Scientist: The starting design is a nanobody against a Brevibacillus protein containing an HTH cro/C1-type domain.

Target: MANIGYARQQIGLYLKHFRINSMQPSVRTQVALGIALGIDQKRVSNIECGYDEPSIKTAAKWCEITGWYEGWDMLTHMYRLDPFSLAPVDPVLNQDVSDAILNLKKQLIEVEEAIGALEKEEPKLKRMELKGVRPMSMSMQNHQKQLIDLIPAVKTLFYSLQRSGRANMGELGSMWNNEAFREYVAMPKVEDLKTNMAL

Starting design: QVQLQESGGGLVQPGGSLRLSCTASESISSLYSVGWYRQISGKERELVARIKPSNGSIDYSDSVKGRFTITRDNTKNTVYLQMNSLKRGDTAVYYCNAGDIYKYRIKDIWGQGTQVTVSS

Computed backbone of the complex, before any changes:
Amino acid sequence: MANIGYARQQIGLYLKHFRINSMQPSVRTQVALGIALGIDQKRVSNIECGYDEPSIKTAAKWCEITGWYEGWDMLTHMYRLDPFSLAPVDPVLNQDVSDAILNLKKQLIEVEEAIGALEKEEPKLKRMELKGVRPMSMSMQNHQKQLIDLIPAVKTLFYSLQRSGRANMGELGSMWNNEAFREYVAMPKVEDLKTNMAL
Amino acid sequence: QVQLQESGGGLVQPGGSLRLSCTASESISSLYSVGWYRQISGKERELVARIKPSNGSIDYSDSVKGRFTITRDNTKNTVYLQMNSLKRGDTAVYYCNAGDIYKYRIKDIWGQGTQVTVSS
């Protein structure tokens, strides 16, 4: 059974924690956060107390405004919004950009080893697939796990860069998207979809 | 796992000086932190001085500020503790300590310790 590490009914308690401990003092009150979210203070209070469930959009904006980007990973995890739905790294463990850099550097060593192992295994797995045998092994799963570790390590670095004013993830996302469309890397727009591979 | 080797302890008179050395088996710049703790007989181990190599910040305990200086030599993978104006209360076993970060957690690594005795 895939595990969910948090009760969804308690999301208001996490959102309250993010407000109170925001690096932006100007949004630490319910009134001020409500203004930034476009909802009144009573709605903010009701969400925090668990009387109202926030929409995913409202909860995501809350995390952005308070600077607790790990909350987006919590939402993804609680609602299974991607195939991994990884639990968020504790923001307390991500207080310094230099710590995040060092952590990522240490993990890249294991990631490079895992890539090499996966590359070596691929011909064997292809032969298994062609024989109708399930192309899996325990050692392959361990190397796949090592690759997954890179996802939160890279995210953790950008959250710390953003909180410290060293990066803007929205601007970086726009730069990446603009290049991806220009270079035909992005999924084609609807009018350019090719019918023979859409199934 | 990084390994740590201390040297430089000994007997000294009050007001004297000693320099402790700690050599790491790996690059100092790859460590989260490196420094010195001490254990005065009958007391818990306490921080003396610590460097965070990534940004160069240094912490000293209040009891040694102005008297002790921590420095490093990256080419020798060595950290030094210069101890000046030594007092009888500085008598302790001094331990080199390194913090090694792995998957968000910091693991403490300890040297064997070196005895410093301040006595007339």

How does it sit?

Colleague: Structures and binding changes here are computed, not measured in a lab. Numbering runs sequentially along each chain, without an antibody scheme. The binder lies against a mostly helical surface. CDR3 supplies most contacts, while CDR1 reaches target Asp99 and Lys106, and CDR2 meets target Asp96, Ser98 and Asp99.

Scientist: Binder Tyr104 lies against target Val89, Leu93, Asn103 and Thr156 and hydrogen-bonds to Ala153's backbone. With asparagine in its place, does the binder attach better?

Colleague: No, it is predicted to attach about as before, so tyrosine stays. Asparagine hydrogen-bonds to target Asn103 and Asp149's backbone and touches Pro152. Other binder residues gather around target Leu93, perhaps compensating for the missing ring.

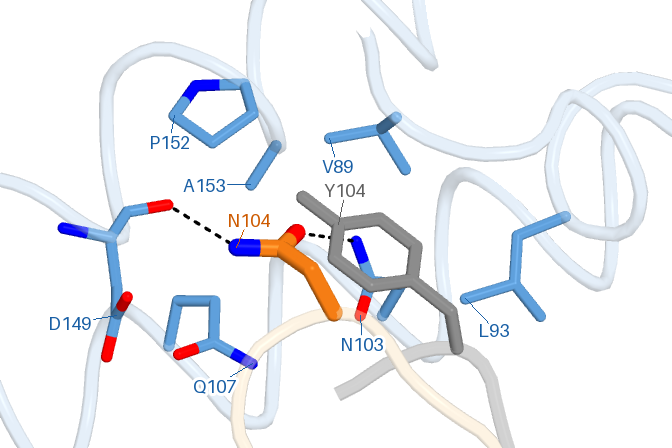
Asparagine (orange) in place of Tyr104 (gray), with target residues including Asn103, Asp149 and Pro152 (blue). Here and below, any dashes link polar atoms that lie close in one sampled model; the discussion ignores those that don't recur across predictions.

Scientist: Judge phenylalanine in place of Tyr104, with histidine in place of Tyr102, which hydrogen-bonds to target Glu110. Does binding drop?

Colleague: No, predicted binding holds steady, and neither is kept. Histidine preserves that bond and phenylalanine occupies the same patch, suggesting that neither hydroxyl is essential.

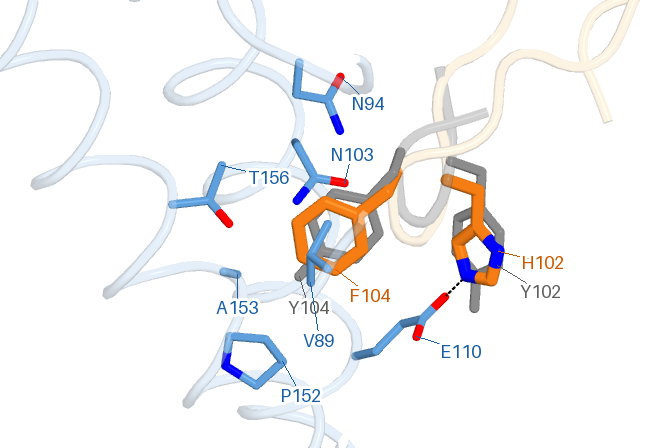
Histidine and phenylalanine in place of Tyr102 and Tyr104, near target Glu110, Val89 and Pro152.

Scientist: Binder Tyr32 touches target Asp99, and binder Ile101 touches target Leu102 and Asn103. Would leucine in place of each be a step backward?

Colleague: No, the prediction is more like standing still, and the starting design remains. Both leucines retain those contacts. Binder Leu101 also reaches target Asp99 and forms a backbone hydrogen bond to Lys106, yet the extra contacts bring no evident gain.

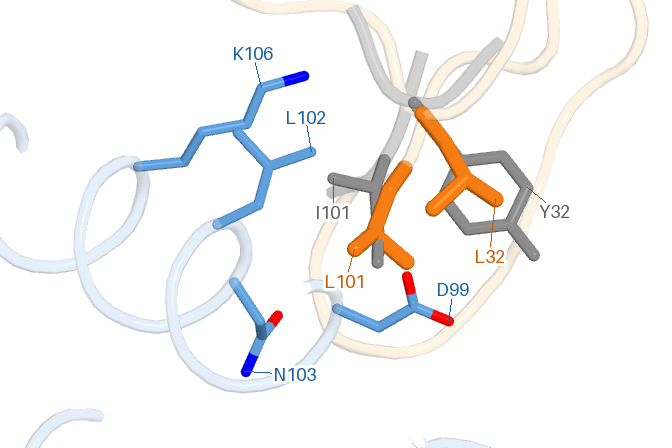
Leucines in place of Tyr32 and Ile101, near target Asp99, Leu102 and Lys106.

Scientist: Binder Ser30 hydrogen-bonds through its backbone to target Lys106. Could tryptophan in its place, with leucine in place of Ile101, boost affinity?

Colleague: Yes, predicted binding rises, making this candidate the running best. Tryptophan keeps the bond and rests against target Lys105, Lys106 and Ile109, while leucine again bonds to Lys106. The broad ring plausibly suits isoleucine and the lysines' hydrocarbon stems, though neither substitution is tested alone.

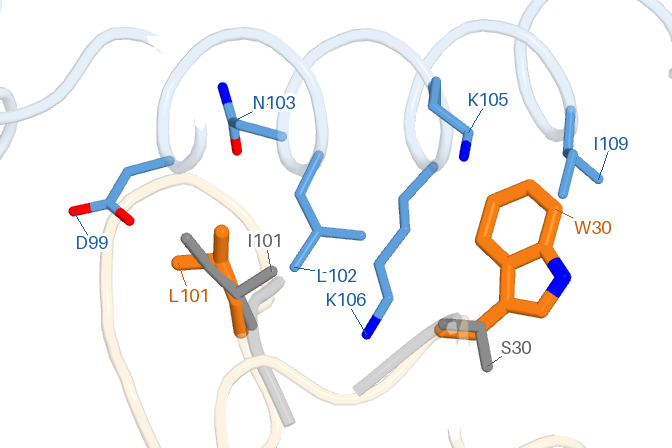
Tryptophan and leucine in place of Ser30 and Ile101, near target Leu102, Lys105, Lys106 and Ile109.

Scientist: Besides that bond, binder Leu101 contacts target Leu102 and Asn103. With valine in its place, does the binder attach better?

Colleague: No, it is predicted to attach less well. Valine keeps both neighbours but loses the bond, and binder Tyr102 leaves target Glu110. The shorter side chain may seat the loop differently.

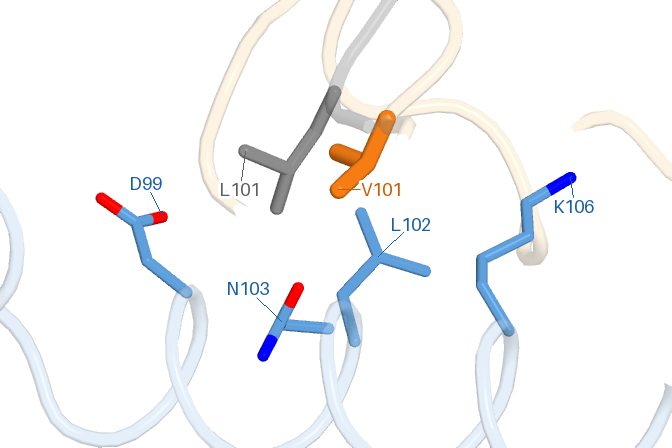
Valine in place of Leu101, near target Leu102, Asn103 and Lys106.

Scientist: Binder Lys103 forms salt bridges with target Glu110 and Asp149 but lies near the like-charged Lys145. With tyrosine in its place, does binding drop?

Colleague: Yes, predicted binding drops. Tyrosine only grazes target Asn103, Gln107, Lys145 and Asp149. The salt bridges probably outweigh the repulsion, and lysine stays.

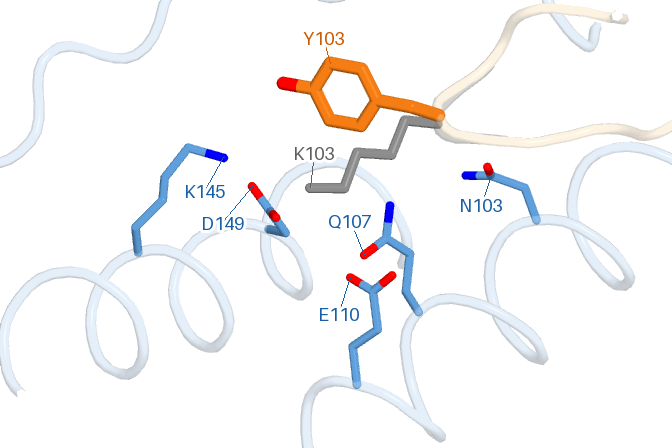
Tyrosine in place of Lys103, near target Glu110, Lys145 and Asp149.

Scientist: Binder Ser54 brushes target Ser98, and binder Tyr104 covers the patch around target Val89. Would aspartate in place of Ser54 and valine in place of Tyr104 be a step backward?

Colleague: Yes, predicted binding worsens sharply. No reliable pose emerges, so contacts cannot explain it. Valine may be too small, or aspartate unwelcome near the target's acidic residues.

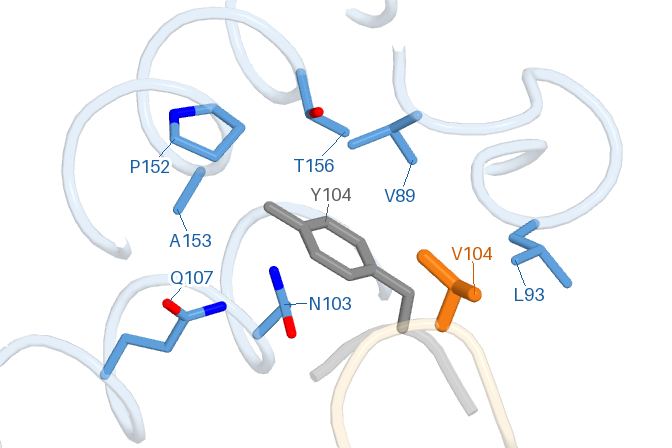
Valine in place of Tyr104, overlaid on the earlier pose near target Val89, Leu93 and Thr156.

Scientist: Could tryptophans in place of both Ser54, beside target Ser98, and Leu101, against target Leu102 and Asn103, boost affinity?

Colleague: No, they are expected to reduce it greatly, and the binder's placement becomes uncertain. Crowding is possible, but neither ring can be singled out.

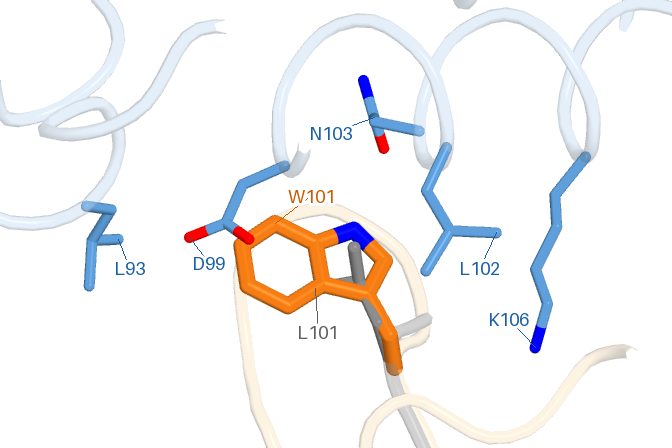
Tryptophan in place of Leu101, near target Asp99, Leu102 and Asn103.

Scientist: Binder Asp100 pairs with target Lys106. With serine in its place, and arginine in place of Tyr104 on the target's Val89 patch, does the binder attach better?

Colleague: No, modelled attachment is far weaker, without a trustworthy pose. Removing a salt bridge and bringing charge to a largely nonpolar patch could each contribute.

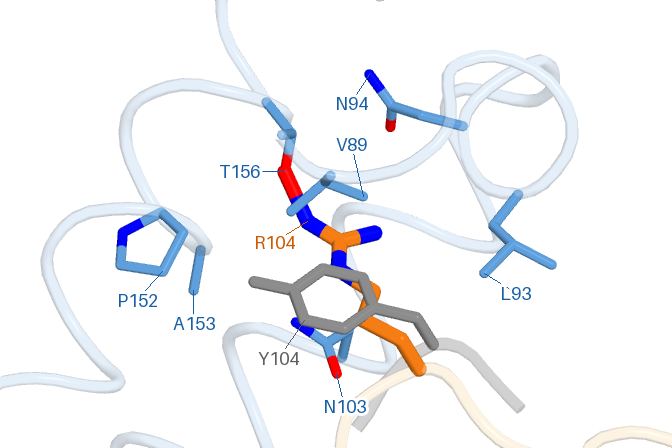
Arginine in place of Tyr104, near target Val89, Leu93 and Pro152.

Scientist: Judge arginine in place of Lys52, which pairs with target Asp96 and Asp99, plus leucine in place of Tyr104 on that same patch. Does binding drop?

Colleague: Yes, predicted binding drops steeply, leaving the contacts unresolved. Charge is preserved, so the cause may be arginine's shape, the lost ring or both.

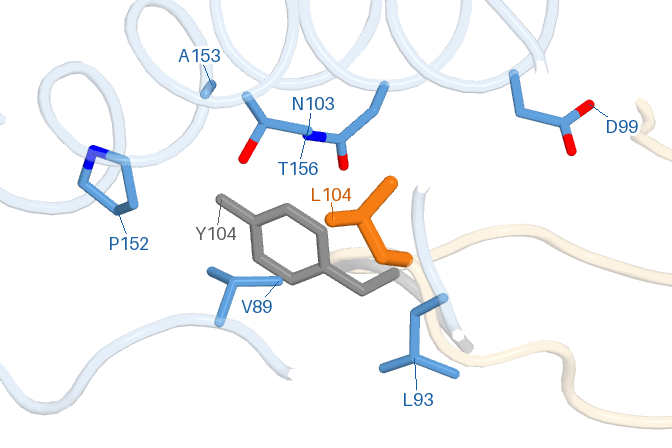
Leucine in place of Tyr104, near target Val89, Leu93 and Thr156.

Scientist: Binder Leu31 and Ser54 lightly touch target Leu102 and Ser98, respectively. Would lysine in place of Leu31 and aspartate in place of Ser54 be a setback?

Colleague: Yes, a large predicted one, with no dependable pose. Both candidates carrying this aspartate fare badly, which casts suspicion on it, but each has another substitution. The running best is unchanged.

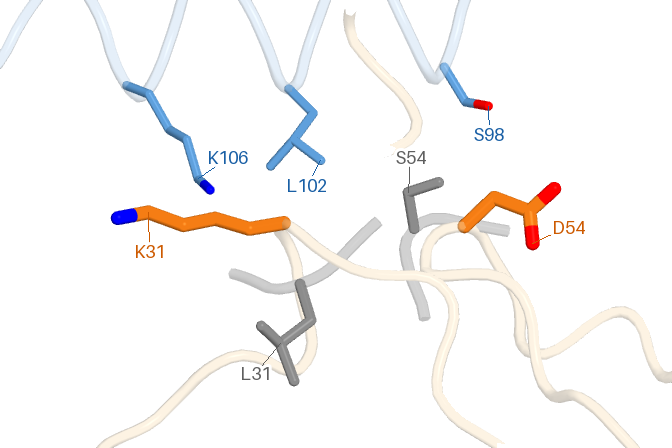
Lysine and aspartate in place of Leu31 and Ser54, overlaid on the earlier pose near target Ser98, Leu102 and Lys106.

Scientist: Binder Tyr32 now rests against target Asp99 and Leu102. Could arginine in its place boost affinity?

Colleague: Yes, predicted binding improves, and this becomes the running best. Arginine stays against target Asp99 and adds a salt bridge to it. Matching that negative charge probably explains the gain.

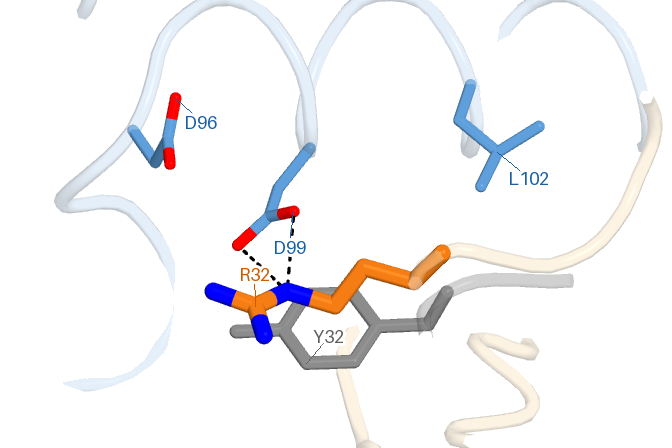
Arginine in place of Tyr32, near target Asp96, Asp99 and Leu102.

Scientist: Binder Leu101 now contacts target Asp99, Leu102 and Asn103, while binder Arg105 leans on target Leu93. With phenylalanine in place of each, is attachment better?

Colleague: No, it is predicted to be much poorer. The rings may fit badly, but the pose is too uncertain to tell.

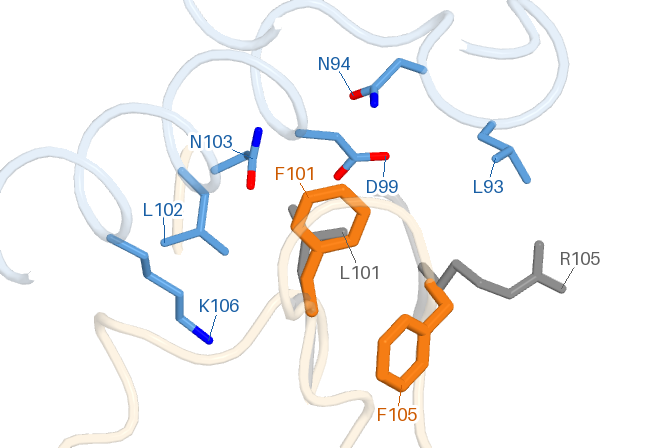
Phenylalanines in place of Leu101 and Arg105, near target Leu93, Leu102 and Asn103.

Scientist: Take leucine in place of Trp30, which covers target Lys105, Lys106 and Ile109, and proline in place of Arg105, beside target Leu93. Does binding drop?

Colleague: Yes, computed binding falls heavily, with no convincing placement. Leucine offers less surface and proline could distort CDR3, so either might be responsible.

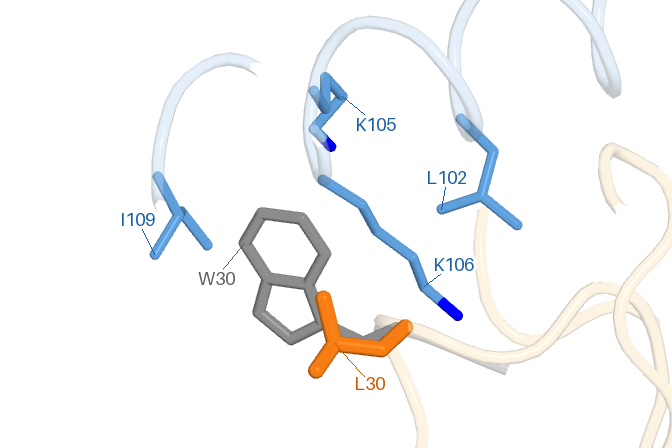
Leucine in place of Trp30, overlaid on the earlier pose near target Lys105, Lys106 and Ile109.

Scientist: Would phenylalanine alone in place of Leu101, against target Asp99, Leu102 and Asn103, be a step backward?

Colleague: Yes, predicted binding worsens, so leucine stays. The ring loses contact with target Asn103, binder Lys103 loses its backbone bond to that residue, and binder Tyr102 leaves target Glu110. Extra bulk seems to displace the loop.

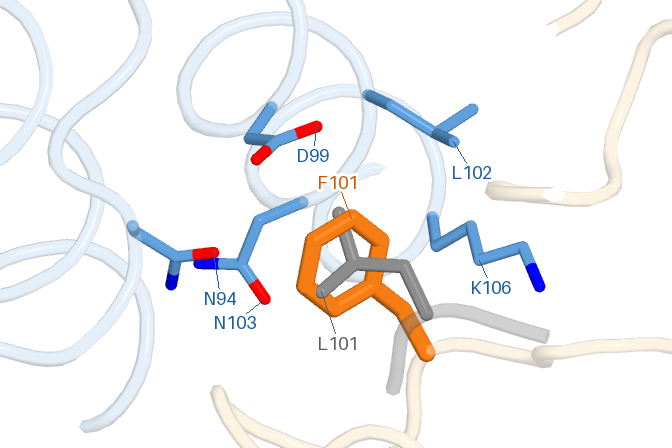
Phenylalanine in place of Leu101, near target Asp99, Leu102 and Asn103.

Scientist: Could leucines in place of Ser54, which skims target Ser98, and Arg105, against target Leu93, boost affinity?

Colleague: Yes, predicted binding rises, and both are kept. Binder Leu54 nestles against target Ser98, Ile101 and Leu102, while binder Leu105 retains the contact with target Leu93. Both plausibly suit their nonpolar neighbours, though their contributions cannot be separated.

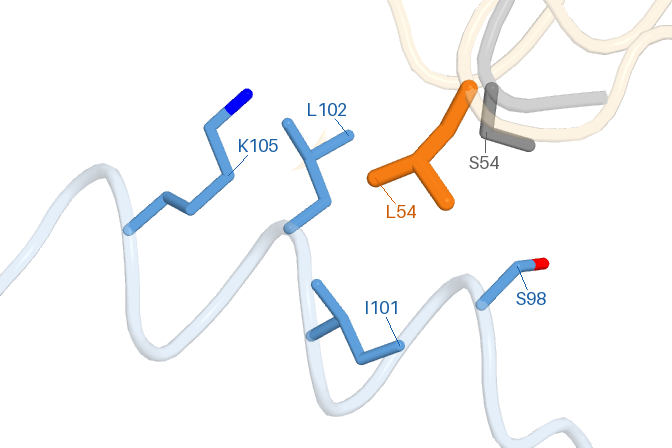
Leucine in place of Ser54, near target Ser98, Ile101 and Leu102.

Scientist: Which design is best overall?

Colleague: That candidate, carrying Trp30, Arg32, Leu54, Leu101 and Leu105. It is predicted to bind far better than the start, with moderate confidence in its interface.

Final design: QVQLQESGGGLVQPGGSLRLSCTASESISWLRSVGWYRQISGKERELVARIKPLNGSIDYSDSVKGRFTITRDNTKNTVYLQMNSLKRGDTAVYYCNAGDLYKYLIKDIWGQGTQVTVSS

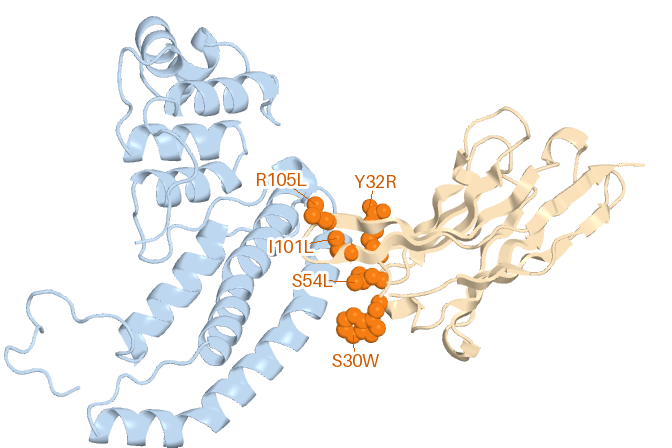
The final complex, with the target pale blue, the binder pale orange and the substituted side chains as orange spheres.

Scientist: What does this target want from a binder?

Colleague: The predictions favor matched charges: binder Arg32, Lys52 and Lys103 facing target Asp99, Asp96 and Asp149, respectively, and binder Asp100 facing target Lys106. They also favor nonpolar packing from binder Trp30, Leu54, Leu101 and Leu105, although those substitutions arrive in pairs. Size matters at binder position 101, where leucine beats both valine and phenylalanine.

Binder position 102 suits a ring that hydrogen-bonds to target Glu110. Binder position 104 accommodates tyrosine, phenylalanine or asparagine, so a ring there is not indispensable.

The predictions discourage trading binder Lys103 for tyrosine. They also suggest caution with aspartate at binder position 54, proline at 105, and valine, leucine or arginine at 104, though each of those appears only alongside another substitution.